# A minibinder against the copper resistance protein CopC

The target was CopC, a copper resistance protein from Sulfitobacter sp. SK012, and the sequence used may be one domain of it. Its site combined beta strands, neighboring loops and a helical stretch, mixing hydrophobic side chains with arginines.

Target sequence: MRFSMFASRGNGGCAIVHFAGLDTPLGPDLRQLIQRSRLMKMILHVLALSIFATSAFAHATLQLSTPANGAVLQSVPPEVALIFTGKIRLTRVEVYLDGKKNEDIALDALKGFAANIALPLTDLGPGTYELDWRALGTDGHAMTGGVSFTVK

The starting binder was a helical chain of 84 residues: VRRRIRRIIRRLRRLRSRIIRRLIRRIRRMTRRVAELDPEAQEAAVGRLEQLTEAYVVAKETGLPDAVLNKIFRQMDSLVSVLL

A model of the two together, with the target as the first chain:
Amino acid sequence: MRFSMFASRGNGGCAIVHFAGLDTPLGPDLRQLIQRSRLMKMILHVLALSIFATSAFAHATLQLSTPANGAVLQSVPPEVALIFTGKIRLTRVEVYLDGKKNEDIALDALKGFAANIALPLTDLGPGTYELDWRALGTDGHAMTGGVSFTVK
Amino acid sequence: VRRRIRRIIRRLRRLRSRIIRRLIRRIRRMTRRVAELDPEAQEAAVGRLEQLTEAYVVAKETGLPDAVLNKIFRQMDSLVSVLL
């Protein structure tokens, strides 16, 4: 008589089975398969959300260049400084003079990731220089941009 | 790093997609330049490409919307483009 109203609290799992088949006929293996499928989908959504959030949060940008973009100079500078908001690794820097492609800047001296980068610049004479750079962030996200300046 | 890139290519090839086939050709072209990077940059590039490939394959097998697949693809495409 102690168990009439508290059958749900009883230690006997078989007594709880009298909840009129509310306990499904599904075996423990099928329940495990359904739970693993739901867990796998949840893990995928969490992984996808993490990828999107990390990309949006972790993007570095070019903060400053010397010469500044759009600067007008009296002589060709021996180097270009790029300052990023976070650590990056340059993978390529293309050089254009008056729209004509010239030799890429060699990046062999660069080691690892840095926010402040100095690039040697070949004196190609007066004209409008455009440097088109490509980079990786520390998380592997891709970045591109450009710096342009004119030498008289 | 060449072995890891070959594994990525094998996984992507199983999708039998025209857009992915074009991406695979570009991944093959980038392999030499990636091998010339310092170890930290190699890991950042290859590790990211492995993650994006895994996400794309699972998303496609799960049947997620094309909008999700396209977002993952654009990230793979951007990564490959800066490594060419």
């Amino acid at each position: 008589m102690r168990f009439s109203m508290f059958a749900s609290r009883g230690n006997g799992g078989c007594a709880i089975v009298h909840f009129a088949g509310l306990d499904t006929p599904l075996g423990p293996d099928l329940r495990q398969l359904i739970q693993r499928s739901r867990l796998m989908k949840m893990i995928l959504h969490v992984l996808a959300l993490s990828i999107f959030a990390t990309s949006a949060f972790a993007h570095a940008t070019l903060q400053l260049s010397t010469p500044a973009n759009g600067a007008v100079l009296q002589s060709v500078p021996p180097e270009v400084a790029l300052i990023f908001t976070g650590k990056i690794r340059l993978t390529r820097v293309e050089v254009y003079l008056d729209g004509k492609k010239n030799e890429d800047i060699a990046l062999d001296a660069l080691k690892g990731f840095a926010a402040n980068i100095a690039l040697p610049l070949t004196d190609l004479g007066p004209g409008t220089y455009e440097l088109d750079w490509r980079a990786l962030g520390t998380d592997g996200h891709a970045m591109t941009g450009g710096v342009s300046f004119t030498v008289k | 790093v060449r072995r890891r890139i070959r594994r990525i290519i094998r996984r992507l090839r199983r999708l039998r997609s025209r857009i992915i086939r074009r991406l695979i050709r570009r991944i093959r072209r980038m392999t030499r330049r990636v091998a010339e990077l310092d170890p930290e940059a190699q890991e950042a590039a290859v590790g990211r490409l492995e993650q994006l490939t895994e996400a794309y394959v699972v998303a496609k097998e799960t049947g997620l919307p094309d909008a999700v697949l396209n977002k993952i693809f654009r990230q793979m495409d951007s990564l490959v483009s800066v490594l060419l």

All structures here were computed, and each outcome reflects a prediction about the interface rather than a measured affinity.

At the start, binder R33 and V82 hydrogen-bonded to target T91, and the backbones of binder S81 and L84 to target R134. Binder D38 formed a salt bridge with target R89, while binder E40 and A41 rested on target F113. Each variant was built on the best design so far and compared with it, and mutated positions always belong to the binder.

## The flanks of the third and fourth helices

We began with L to Y at position 37 and L to F at position 52, where the leucines had grazed target R89 and I51, respectively. The pair was predicted to be strongly deleterious. Y37 lay against target T91, binder F52 found no steady partner, and binder K71 left target F52. The rings may have been too bulky, though neither was tested alone.

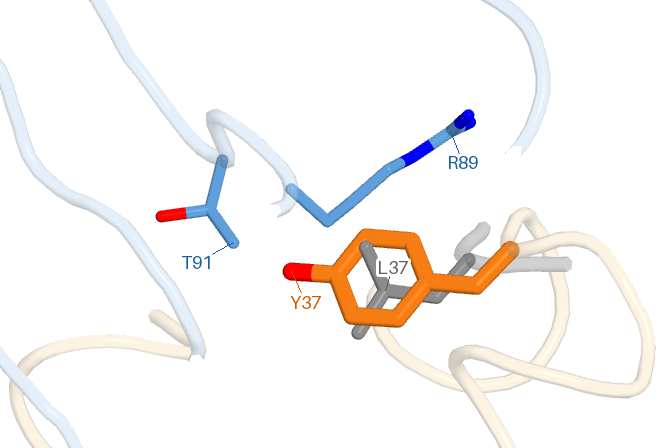
L to Y at position 37 near target R89 and T91, with the old side chain gray, the new one orange and target residues blue. The close-ups each come from a single predicted structure, whose polar contacts are dashed; the discussion ignores those that don't recur across predictions.

Next came R to K at position 48, in the third helix, and S to A at position 81, in the fourth. The arginine had rested on target G140, and the serine's backbone had bonded to target R134. Binding was predicted to weaken greatly. Both contacts survived, but the pose shifted and binder K71 again left target F52. Keeping a charge and a backbone bond was apparently not enough.

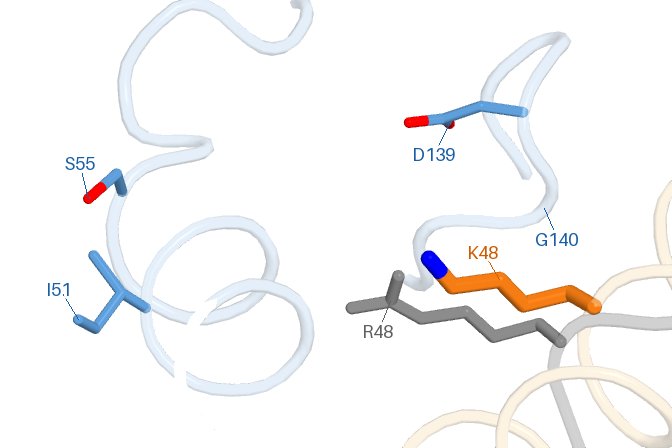
R to K at position 48, with target I51, S55, D139 and G140.

In the fourth helix we then had K to L at position 71 and Q to K at position 75. The lysine had packed on target F52, and the glutamine had brushed target I51, F52 and S55. This variant was predicted to be beneficial and became the best design so far. L71 had no steady contact, K75 took over at target F52, and binder D38 gained a hydrogen bond to the backbone of target G112. Leucine favors helices, so it may have helped indirectly.

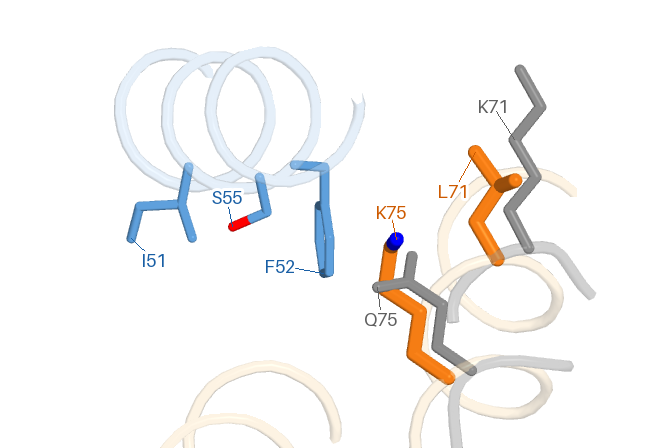
K to L at position 71 and Q to K at position 75, with target I51, F52 and S55.

## Around target R89, F113 and L136

With those mutations carried forward, the next variant had D to N at position 38 and A to I at position 44. The aspartate had engaged target R89 and G112, and the alanine had touched target F113. The change was predicted to be damaging. N38 hydrogen-bonded to target R89 and touched K111, but could form no salt bridge. I44 reached target L136 and T138, while binder L83 lost its hold on L136. Lost charge or crowding could explain the result.

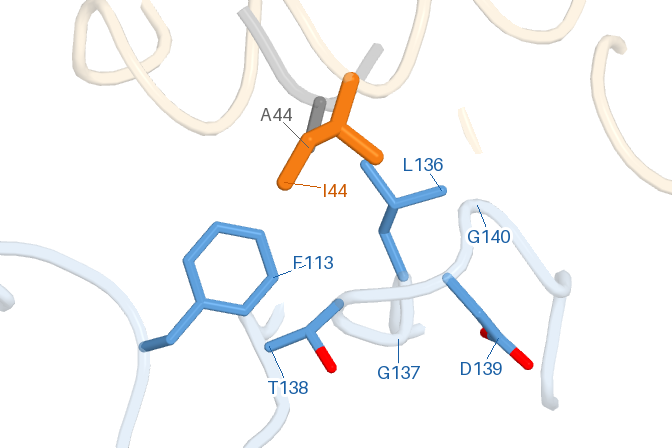
A to I at position 44, with target F113 and L136 through G140.

L to V at position 52 came with T to D at position 62, replacing residues that had leaned on target F52 and K41, respectively. Weaker binding was predicted. Neither new side chain made a steady contact, so the loss of that peripheral packing was a plausible cause.

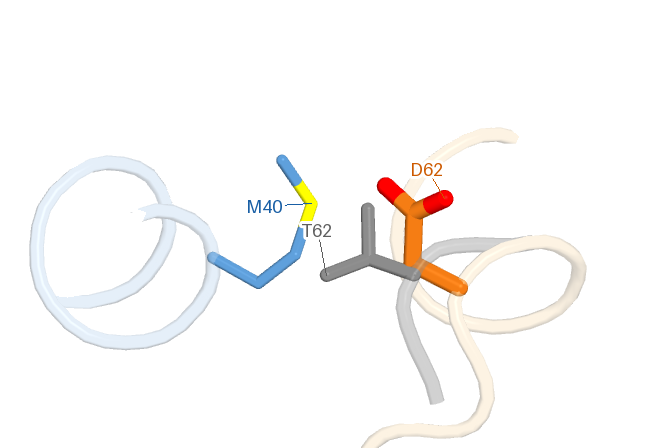
T to D at position 62 near target M40, with the old binder laid onto the new pose.

Then we had S to M at position 78, which had skimmed target A142, and L to N at position 83, which had packed against target L136. Together they were predicted to be highly damaging. M78 reached target T144, but N83 only grazed target T91 and L136, and binder D38 and A44 lost their contacts with target G112 and F113. A polar amide was probably a poor partner for the target's leucine.

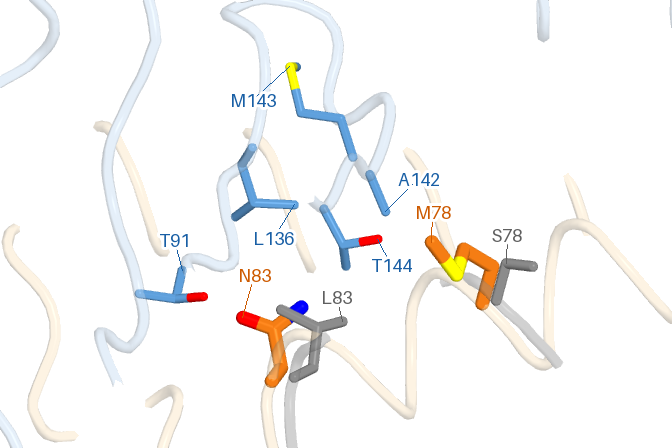
S to M at position 78 and L to N at position 83, with target T91, L136, A142, M143 and T144.

Another variant combined L to F at position 37 with A to E at position 41. The leucine had just reached target R89, and the alanine had sat against target R89 and F113. The effect was predicted to be neutral. In a shifted pose, F37 packed on target R89, while E41 took over from binder D38 both the salt bridge to R89 and the bond to target G112. One carboxylate seemed to stand in for another.

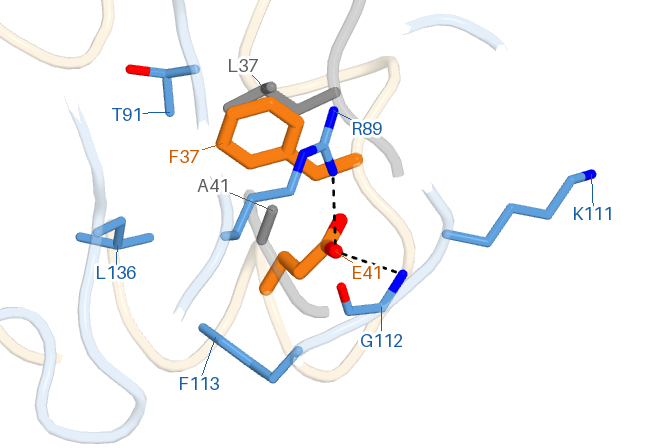
L to F at position 37 and A to E at position 41, with target R89, T91, K111, G112, F113 and L136.

What about E to K at position 40, with L to A at position 84? The glutamate had lain on target F113, and the terminal leucine had lightly touched target R92 and R134. These mutations were predicted to weaken binding sharply. K40 still met target F113, and A84 brushed only R134. The reversed charge may have suited this basic region poorly, and the smaller terminal residue may have added to the cost.

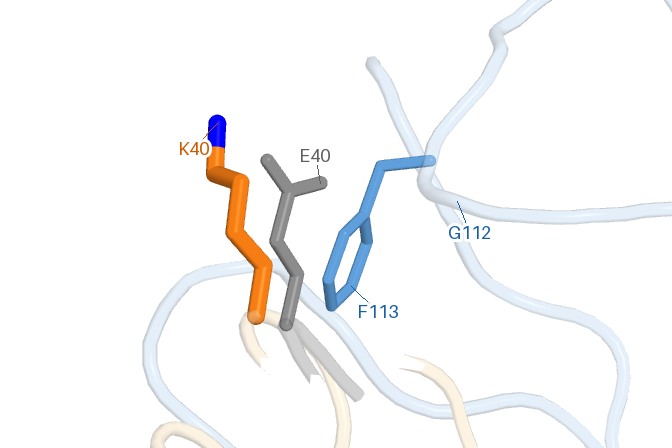
E to K at position 40, with target G112 and F113.

E to Q at position 40 and A to K at position 41 changed two neighbors on target F113, the alanine also touching target R89. This combination was predicted to be severely deleterious. No reliable binding arrangement emerged, so its contacts could not be read. Removing an acid and adding a base near target R89 may have caused repulsion.

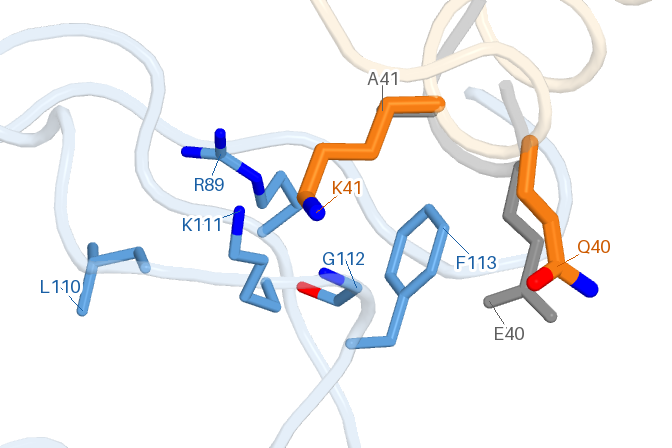
E to Q at position 40 and A to K at position 41, laid onto the earlier design's pose, with target R89 and L110 through F113.

We moved on to A to R at position 44 and L to E at position 64, whose original residues had contacted target F113 and H45, respectively. A large loss of binding was predicted. The binder's placement was again uncertain. Arginine may not have fitted where alanine had, or glutamate may have spoiled a hydrophobic contact.

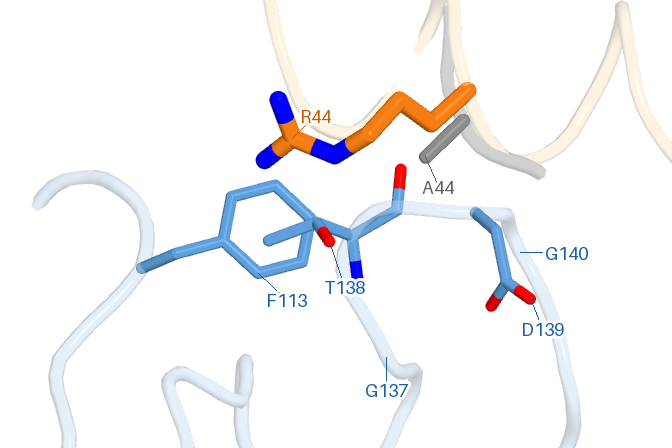
A to R at position 44, laid onto the earlier design's pose, with target F113 and G137 through G140.

E to K at position 40 returned, now with L to I at position 79. The glutamate had rested on target F113, and the leucine had skimmed target L136, G140 and A142. The variant was predicted to be deleterious. Both positions kept their contacts, although binder V82 replaced L83 against target L136. A second loss with K40 cast suspicion on the lysine without isolating it.

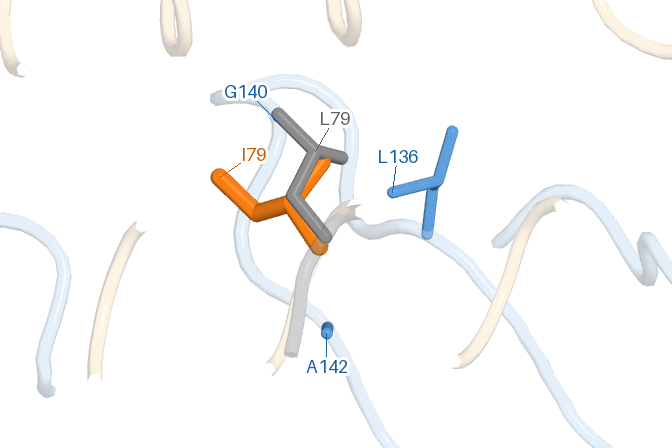
L to I at position 79, with target L136, G140 and A142.

## The binder's loops and the target's strands

The following variant made the same mutation twice, L to I at position 64 and at position 84. The former had packed on target H45, and the latter had grazed target R92 and R134. Both together were predicted to be tolerated, with little change. I64 settled on target I43, and I84 kept the light contacts, suggesting that a similar hydrophobic side chain sufficed in each place.

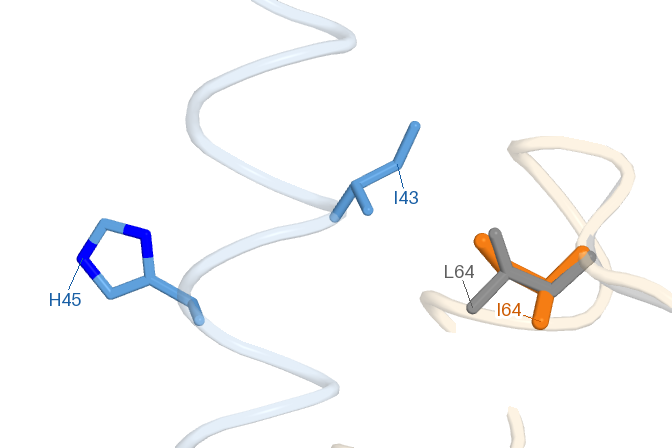
L to I at position 64, with target I43 and H45.

D to S at position 38 and E to W at position 40 replaced the acid bound to target R89 and G112 and the acid lying on target F113. The prediction was that this would be very damaging. No trustworthy pose remained. Losing both negative charges near target R89 and K111 was a likely reason, though tryptophan's bulk could also have mattered.

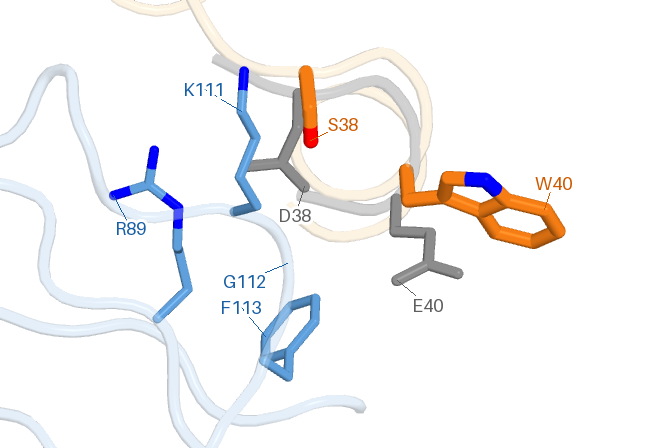
D to S at position 38 and E to W at position 40, laid onto the earlier design's pose, with target R89, K111, G112 and F113.

Next were A to G at position 41, which had touched target R89 and F113, and L to V at position 83, which had touched target L136. They were predicted to weaken binding. The pose moved, with G41 only brushing target F113 and L136, while V83 stayed on L136. Glycine offers no side chain for packing and may also have loosened the helix.

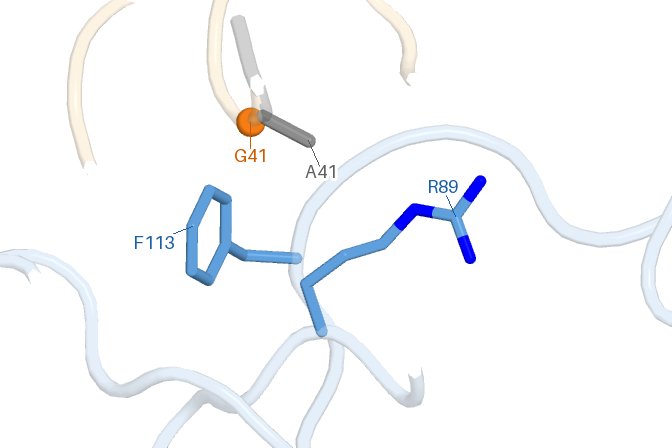
A to G at position 41, with target R89 and F113.

R to H at position 48 was paired with T to Q at position 62, where the old residues had met target G140 and K41, respectively. The outcome was predicted to be neutral. H48 stayed on target G140, and both Q62 and binder L64 contacted target L44. A full positive charge at position 48 therefore seemed dispensable.

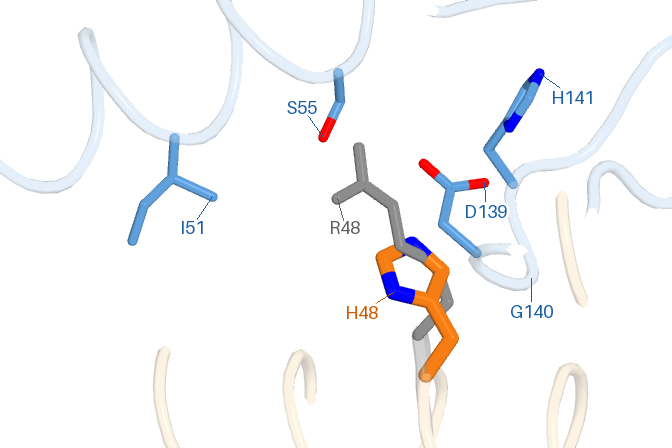
R to H at position 48, with target I51, S55, D139, G140 and H141.

A to S at position 45 and L to M at position 83 both concerned target L136, which the alanine had grazed and the leucine had pressed against. This variant was predicted to be damaging. S45 still grazed it, M83 packed on target T91 and L136, and binder L64, L71 and K75 gained contacts with target L44, F52 and I51. These contacts did not explain the loss.

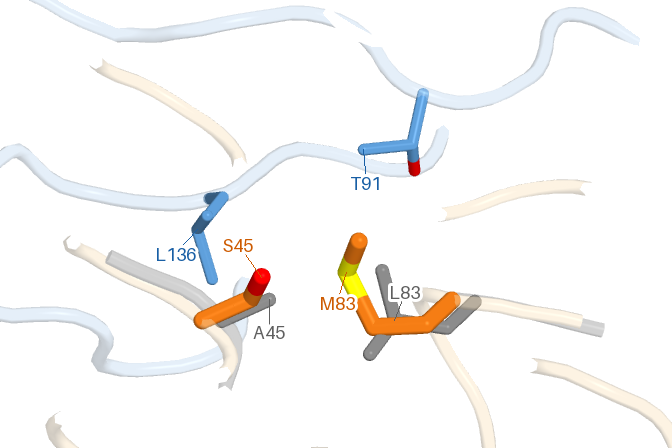
A to S at position 45 and L to M at position 83, with target T91 and L136.

## The ends of the binder and its fourth helix

At the C-terminus came V to I at position 82 and L to V at position 84. The valine had bonded to target T91 through backbone and packed on target R134 and A142, while the leucine had brushed target R92 and R134. The pair was predicted to be tolerated, leaving binding about the same. All those contacts persisted. Binder I82 and A45 now packed on target L136, perhaps compensating as binder L83 withdrew from it.

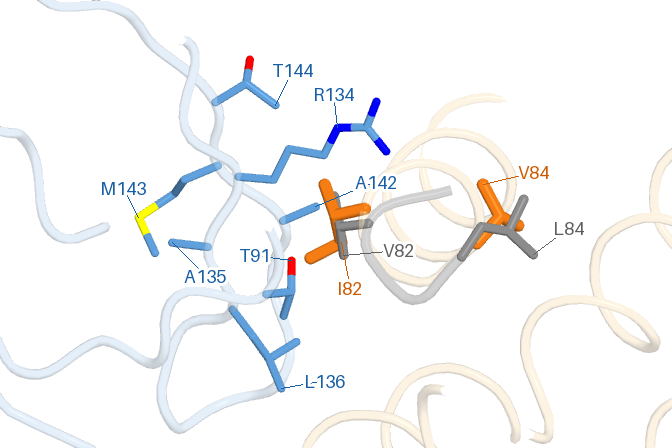
V to I at position 82 and L to V at position 84, with target T91, R134 through L136 and A142 through T144.

V to M at position 1 came with K to Q at position 75, restoring the original glutamine. The valine had made no steady contact, and the lysine had lain on target F52. This variant was predicted to be advantageous and became the best design so far. M1 had no steady partner either, and Q75 merely brushed target T54, so the contacts left the gain unexplained.

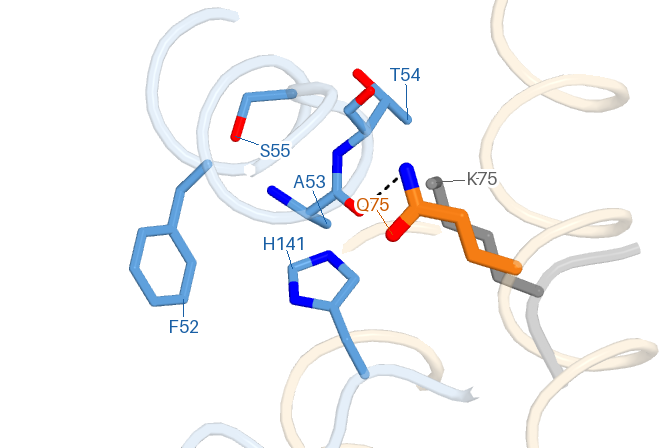
K to Q at position 75, with target F52 through S55 and H141.

## The interface as a whole

That last variant was the best overall, with a confidently modelled interface and a large predicted advantage over the start. It retained only V to M at position 1 and K to L at position 71. Neither residue steadily touched the target, so any benefit was presumably indirect.

Final sequence: MRRRIRRIIRRLRRLRSRIIRRLIRRIRRMTRRVAELDPEAQEAAVGRLEQLTEAYVVAKETGLPDAVLNLIFRQMDSLVSVLL

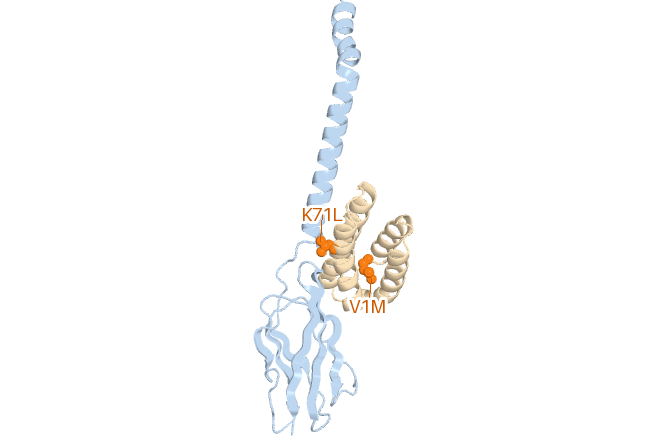
The final complex, with the target pale blue, the binder pale orange and side chains that differ from the start as orange spheres.

So what did this target want? Because mutations came in pairs, single preferences remained inferences. The predictions favored an acid facing target R89, supplied by binder D38 or, in a shifted pose, E41. Against target F113 they favored glutamate at position 40 and alanine at 44, with alanine also serving at 41.

Along the strands, the favored designs kept binder R33 and V82 bonded to target T91, and S81 to target R134. Leucine at position 83 was preferred against target L136, since every variant replacing it fared worse. Valine or isoleucine suited position 82, branched hydrophobic residues suited 64 and 84, and arginine or histidine served at 48 against target G140.

The predictions argued against adding positive charge at positions 40, 41 or 44, removing the acid that met target R89, placing glycine at 41, or replacing the leucine at 52. They also gave no reason to pursue extra contacts for their own sake.